# Designing a minibinder against a Streptomyces STAS domain protein

The binder covers a surface of this STAS domain-containing protein formed by two helices and nearby loops, with a largely nonpolar centre and charged residues around the rim.

Target sequence: MPPSRFSVRHQDRGTRVAITVVGDIDLTTAPLVRGALARCLPARTVDVDLTGVGFCDVSALNVFVAAAEAIGRTGAVLRLHRPPDSLVRVVRITGCALHLSSPRPAGEGRGEALPSPLAG

Starting binder, 71 residues: PSLEEELKELEKLLKKAEKYSGEFVKNMKKIMKRLKKRIIEKGIEDERERKEYIEVIKEMKKEVKEFLKRN

Predicted structure:
Amino acid sequence: MPPSRFSVRHQDRGTRVAITVVGDIDLTTAPLVRGALARCLPARTVDVDLTGVGFCDVSALNVFVAAAEAIGRTGAVLRLHRPPDSLVRVVRITGCALHLSSPRPAGEGRGEALPSPLAG
Amino acid sequence: PSLEEELKELEKLLKKAEKYSGEFVKNMKKIMKRLKKRIIEKGIEDERERKEYIEVIKEMKKEVKEFLKRN
């Protein structure tokens, strides 16, 4: 089954780096997310917007845990915003330490990407 | 298969993968260790909850199998 369109955007906001992911994070797309996160080092705070992500499996968990540790060693923080239920479940089951903000309720599909930063 | 059997299969797969040392194997072993600790601490008897753990272990097994296939 070919995946939906997948994209990762990187946006430097001075004291923060924003990363927007759209599409599913699985074995084939996780390396792209890993690469984007690696390019944020050394960064202050990295905010990952997952609103446009419909599904994550354990490969996403592997990427985010490794990134959180690497970023944490520089004194910065990785924050995951609007994670899909699939990611919340694997974090809960495994007990991995990740900063999750405003998780999407079970059954809520992917939402539209965040409003344009230029508007706000 | 039982939760315990699935966990043993995952351990066996990761042992095979150990010879390829690297970030993938290291991180997957960390996740497995945390998962094993939670299973022991909770004493999971509820069938729905046990199925959730089994599903995560199956996802991990799939990733380790794909790793071994590519190496």
């Amino acid at each position: 089954m070919p995946p939906s369109r997948f994209s990762v955007r990187h946006q430097d906001r001075g004291t923060r780096v924003a990363i927007t992911v759209v599409g599913d994070i699985d074995l084939t797309t996780a390396p792209l997310v890993r690469g984007a996160l690696a390019r944020c080092l050394p960064a202050r705070t990295v905010d990952v917007d997952l609103t446009g992500v419909g599904f994550c499996d354990v490969s996403a968990l592997n990427v985010f845990v490794a990134a959180a540790e690497a970023i944490g060693r520089t004194g910065a923080v990785l924050r995951l915003h609007r994670p899909p239920d699939s990611l919340v479940r694997v974090v809960r089951i495994t007990g991995c330490a990740l900063h999750l903000s405003s998780p999407r309720p079970a059954g809520e599909g992917r939402g539209e990407a965040l409003p344009s930063p230029l508007a706000g | 298969p039982s939760l315990e059997e699935e966990l043993k299969e995952l351990e066996k797969l990761l042992k095979k993968a150990e010879k390829y040392s690297g970030e993938f194997v290291k991180n997957m072993k960390k996740i497995m260790k945390r998962l094993k600790k939670r299973i022991i601490e909770k004493g999971i008897e509820d069938e729905r909850e046990r199925k959730e753990y089994i599903e995560v272990i199956k996802e991990m097994k799939k990733e380790v199998k794909e790793f071994l296939k590519r190496n």

The binder's second helix runs from target A66 and E69 toward the loop at G95 and C96. Its third helix crosses target R92, I93, V58 and S59. All structures and outcomes here are computed rather than measured, so real binding may differ. Each variant is made from the current lead, initially the starting binder.

## E63D and E66D

On the third helix, binder E63 touches target V58 and hydrogen-bonds to S59 near D57, while binder E66 rests against target L27. Once both are shortened to aspartate, binding is expected to decrease. The hydrogen bonds and L27 contact survive, but D63 no longer reaches target V58. That loss may matter, especially as the like charge of target D57 remains close.

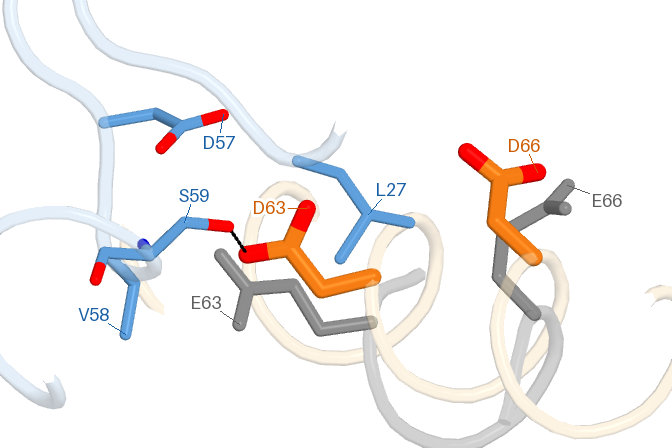
E63D and E66D beside target L27, D57, V58 and S59, with old side chains gray, new ones orange and target residues blue. Each close-up shows one of several predicted models, with close polar atoms joined by dashes; the text follows the consensus of the predictions, so the two can differ.

## I31M and Y53W

Binder I31, on the second helix, sits among target L61, N62, T94 and C96; binder Y53, on the third, meets target I93. Owing to these mutations, the modelled complex weakens. W53 still meets I93, but both M31 and binder R38 lose target T94. Branched isoleucine may fit better than methionine, though the tryptophan could also be responsible.

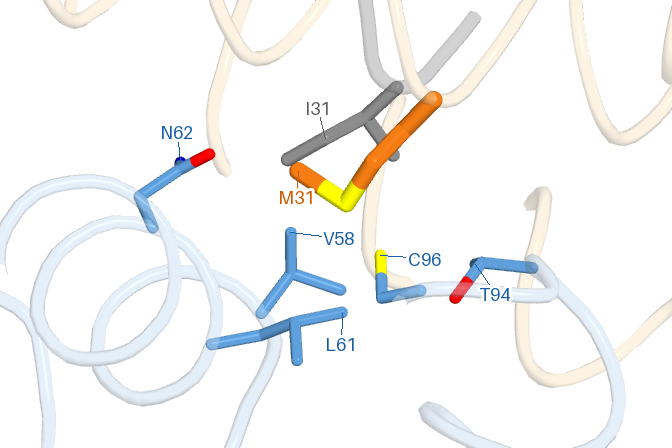
I31M among target V58, L61, N62, T94 and C96.

## R34M and R38S

On the second helix, binder R34 lies against target C96. Binder R38 hydrogen-bonds to the backbone of target R92 and I93 and touches T94 and G95. If this pair is tested, it is predicted to come out behind the current lead. M34 retains the C96 contact, but S38 only grazes I93, probably being too short to reach the backbone.

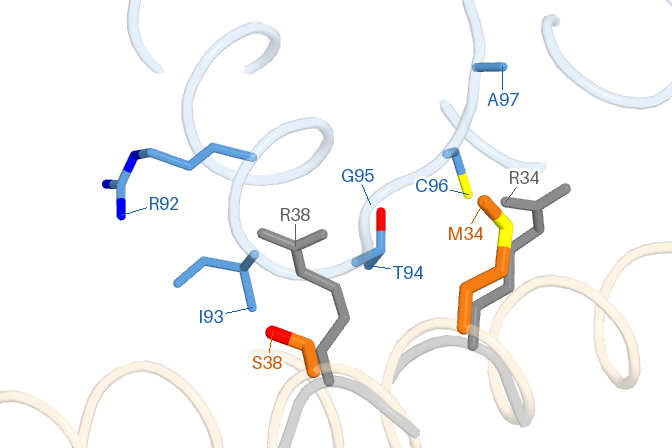
R34M and R38S along target residues R92 to A97.

## K30E and R34S

Binder K30, on the second helix, forms a salt bridge with target E69, and binder R34 touches target C96. With this variant, binding is expected to increase. S34 hydrogen-bonds to the backbone of target T94 and G95. This plausibly outweighs placing E30 near a like charge and losing the bond from binder R38 to target I93. The variant becomes the current lead.

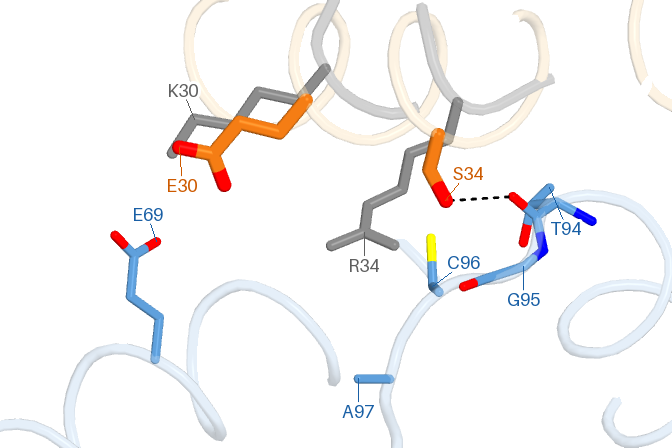
K30E and R34S with target E69, T94, G95 and C96.

## E23D

Binder E23, on the second helix, only brushes target A66. After the mutation, the complex is predicted to hold about as well as before. D23 brushes target N62 instead, and binder E59 gains a salt bridge to target R89. A conservative change at the fringe seems to matter little, and it is not kept.

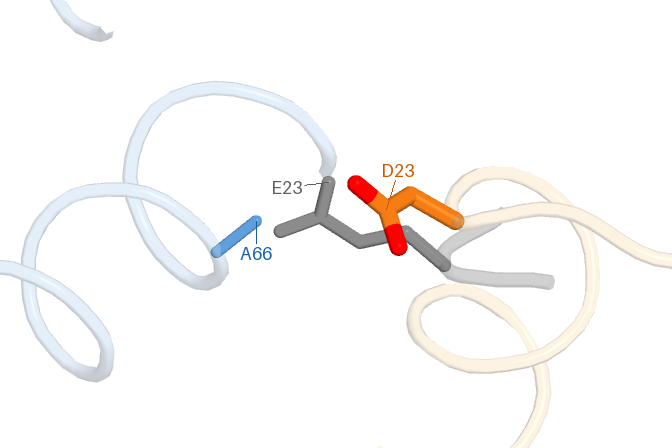
E23D near target A66.

## N27F and R38M

Binder N27, on the second helix, touches target A66, while binder R38 bonds to the backbone of target R92 and contacts G95. This pair should come out level with the current lead in predicted binding. The binder shifts, laying F27 against target S59, L61, N62 and V65, while M38 loses the backbone bond and binder I31 leaves target L61 and N62. Gains and losses may cancel; neither mutation is kept.

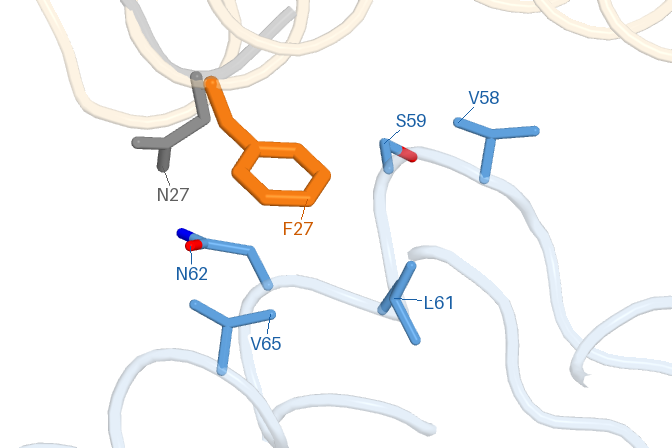
N27F beside target S59, L61, N62 and V65, with the old binder superimposed on the new pose.

## N27Y

Here binder N27, next to target A66, changes alone. With tyrosine in its place, binding is expected to decrease. Y27 contacts target S59 and N62 and bonds to the N62 backbone, but binder I31 trades target L61 and N62 for V58. As with phenylalanine, the ring appears to win contacts by displacing I31, here at a net cost.

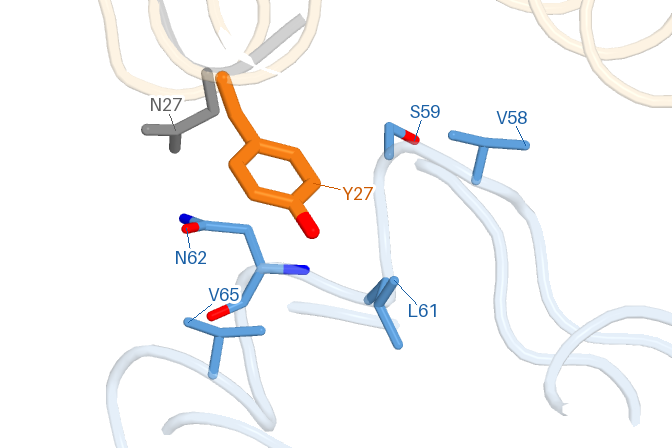
N27Y beside target V58, S59, L61 and N62, with the old binder superimposed on the new pose.

## E23R and N27E

Binder N27 contacts target A66, which binder E23 just skims. With both mutations, the modelled complex stays about as strong. E27 contacts target N62 and forms a salt bridge with target R34, but R23 brings a positive charge beside that same arginine. Binder I31 also loses target T94, and binder R38 its backbone bond. These effects probably offset one another, and the current lead stays.

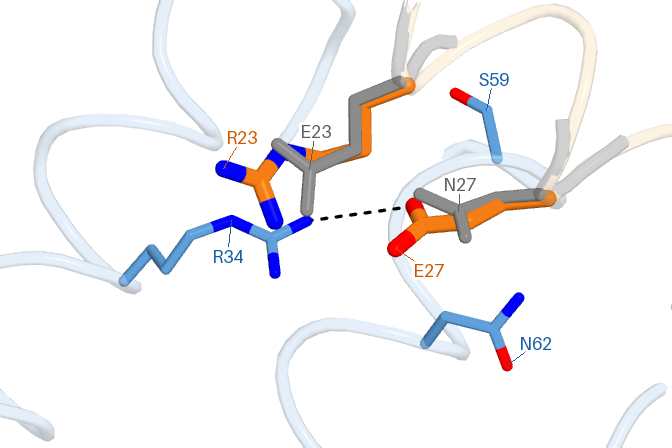
E23R and N27E with target R34, S59 and N62, the old binder overlaid on the new pose.

## I31H and E52I

Binder I31 nestles among target L61, N62, T94 and C96. On the third helix, binder E52 pairs with target R92 and touches I93. If tested, this variant is predicted to fall far behind the current lead. It cannot be placed reliably on the target, so its contacts are unknown. Burying polar histidine and removing a salt bridge are both plausible causes.

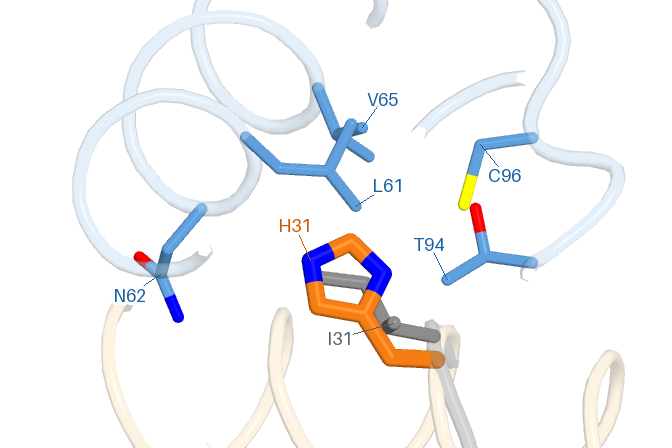
I31H among target L61, N62, V65, T94 and C96, with the variant overlaid on the earlier pose.

## F24M and V56A

Binder F24, on the second helix, lightly touches target N62; binder V56, on the third, presses against target I93. Once both are replaced, binding is expected to drop sharply. No dependable arrangement of the complex emerges. Alanine may leave a gap beside I93, although its effect cannot be separated from that of F24M.

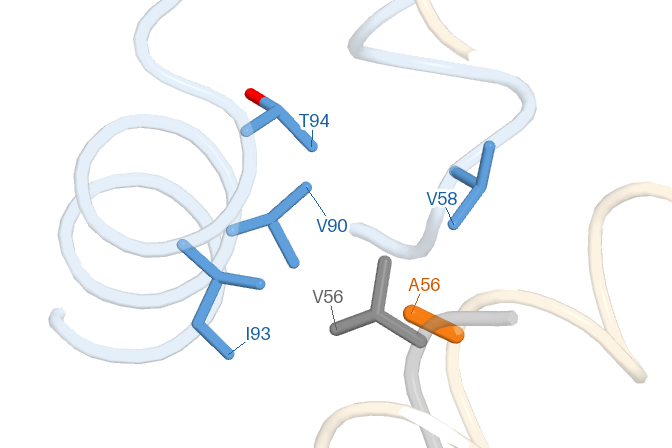
V56A with target V58, V90, I93 and T94.

## E30K

Binder E30 lies near the like charge of target E69. Owing to this return to lysine, the predicted complex strengthens. K30 restores the salt bridge, presumably turning repulsion into attraction. This variant becomes the current lead. It differs from the start only by R34S, so the earlier gain can be credited to serine.

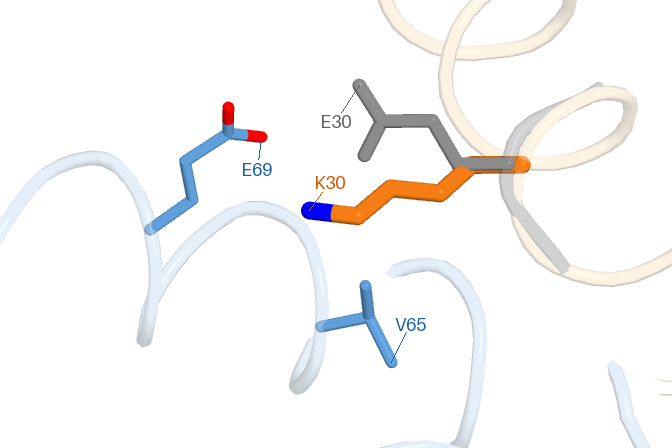
E30K beside target V65 and E69.

## K26E and L35H

On the second helix, binder K26 sits near positively charged target R73. Binder L35 contacts target I93 and T94, sharing a backbone hydrogen bond with the latter. This pair should come out far behind the current lead in predicted binding. Its position on the target is uncertain. Since K26E ought to relieve repulsion, losing the nonpolar leucine is the likelier cause, though it is not tested alone.

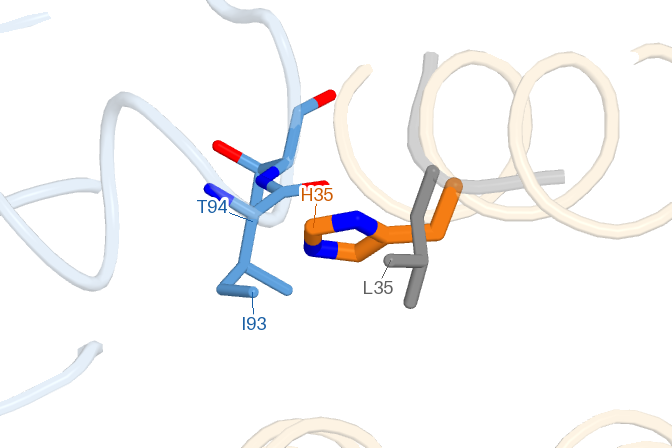
L35H beside target I93 and T94, with the variant overlaid on the earlier pose.

## E52L and E55N

In the current lead, binder E52 and E55 on the third helix make only glancing contact with target R89, and E52 also with I93. With both mutations, binding is expected to decrease. L52 grazes I93, N55 finds no lasting partner, and binder E63 loses target V58. Removing negative charge near the target's arginines may hurt, but the contacts give no clear explanation.

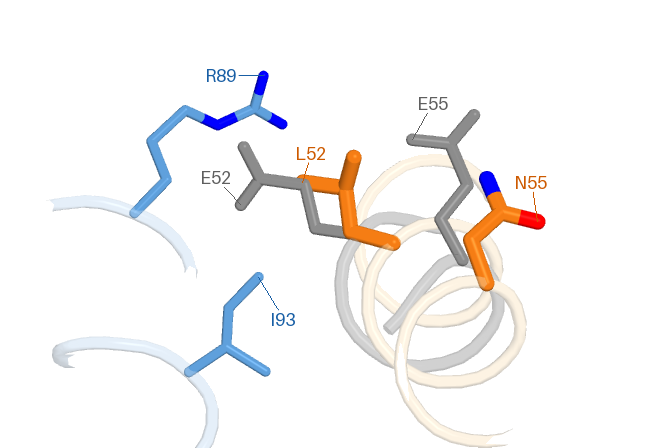
E52L and E55N near target R89 and I93.

## N27H and I31V

Binder N27 meets target A66, and binder I31 spans target L61, N62, T94 and C96. Owing to these mutations, the modelled complex weakens greatly. H27 hydrogen-bonds to target N62, but V31 touches only target V58. The salt bridge to target E69 and backbone bonds from binder S34 to G95 and binder L35 to T94 disappear. Valine may underfill the site, or the histidine ring may displace the helix.

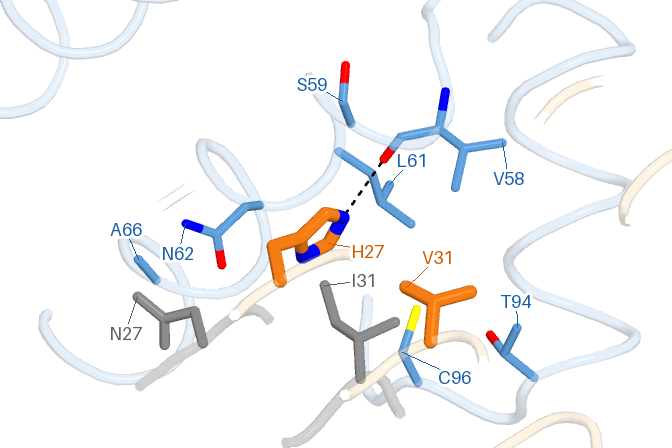
N27H and I31V with target V58, L61, N62, A66, T94 and C96.

## M60Q

Binder M60, on the third helix, rests on target V58. If glutamine is tested here, it is predicted to finish far behind the current lead. Q60 still touches V58, but binder E63 no longer does, and binder S34 and L35 each lose a backbone bond. As the two side chains are similar in size, this position probably needs nonpolar character.

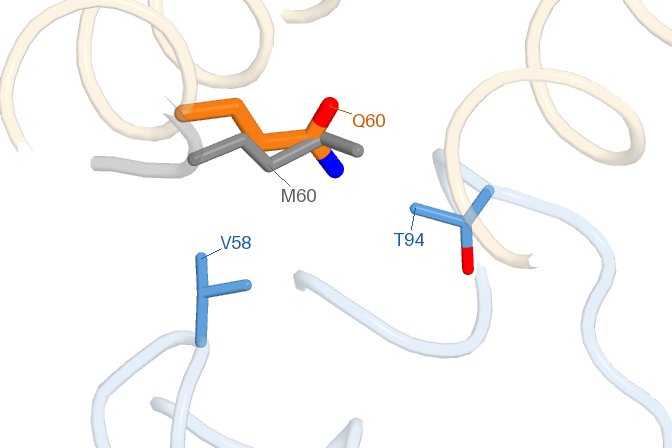
M60Q with target V58 and T94.

## N27A and R38N

Binder N27 touches target A66, while binder R38 contacts target G95 and bonds to the R92 backbone. Once this variant is considered, binding is expected to increase greatly. A27 fits against target N62 and A66, and N38 bonds to the backbone of target R92 and I93 while touching T94 and G95. Binder E23 pairs with target R34 and binder I31 gains target V65, although binder L35 loses target I93. The smaller side chains may together let the helix settle closer. Both are kept.

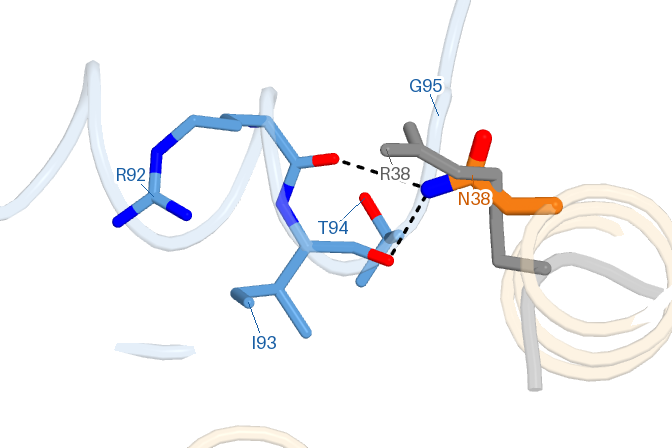
R38N beside target R92, I93, T94 and G95.

## What this target wants from a binder

The best design carries N27A, R34S and R38N and is predicted to bind far better than the start.

Final sequence: PSLEEELKELEKLLKKAEKYSGEFVKAMKKIMKSLKKNIIEKGIEDERERKEYIEVIKEMKKEVKEFLKRN

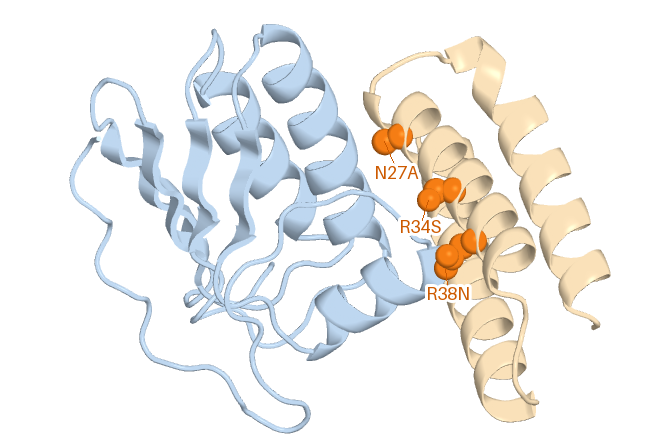
The final complex, with the target pale blue, the binder pale orange and the side chains changed from the start as orange spheres.

The predictions favor a nonpolar centre: binder I31 among target L61, V65, T94 and C96, binder M28 and M60 over target V58, and binder L35, Y53 and V56 around target I93 and T94. Beside it, they favor compact polar side chains that reach the target backbone from R92 to C96, namely serine at binder position 34 and asparagine at 38. The benefit of asparagine appears only together with alanine at 27.

At the rim, the predictions favor binder K30 opposite target E69 and retaining the third helix's glutamates. They argue against a negative charge at binder position 30, and rings at 27 bring no gain. Above all, they discourage smaller or more polar residues in the centre: every large predicted loss includes such a mutation at binder position 31, 35, 56 or 60, though only M60Q shows it in isolation.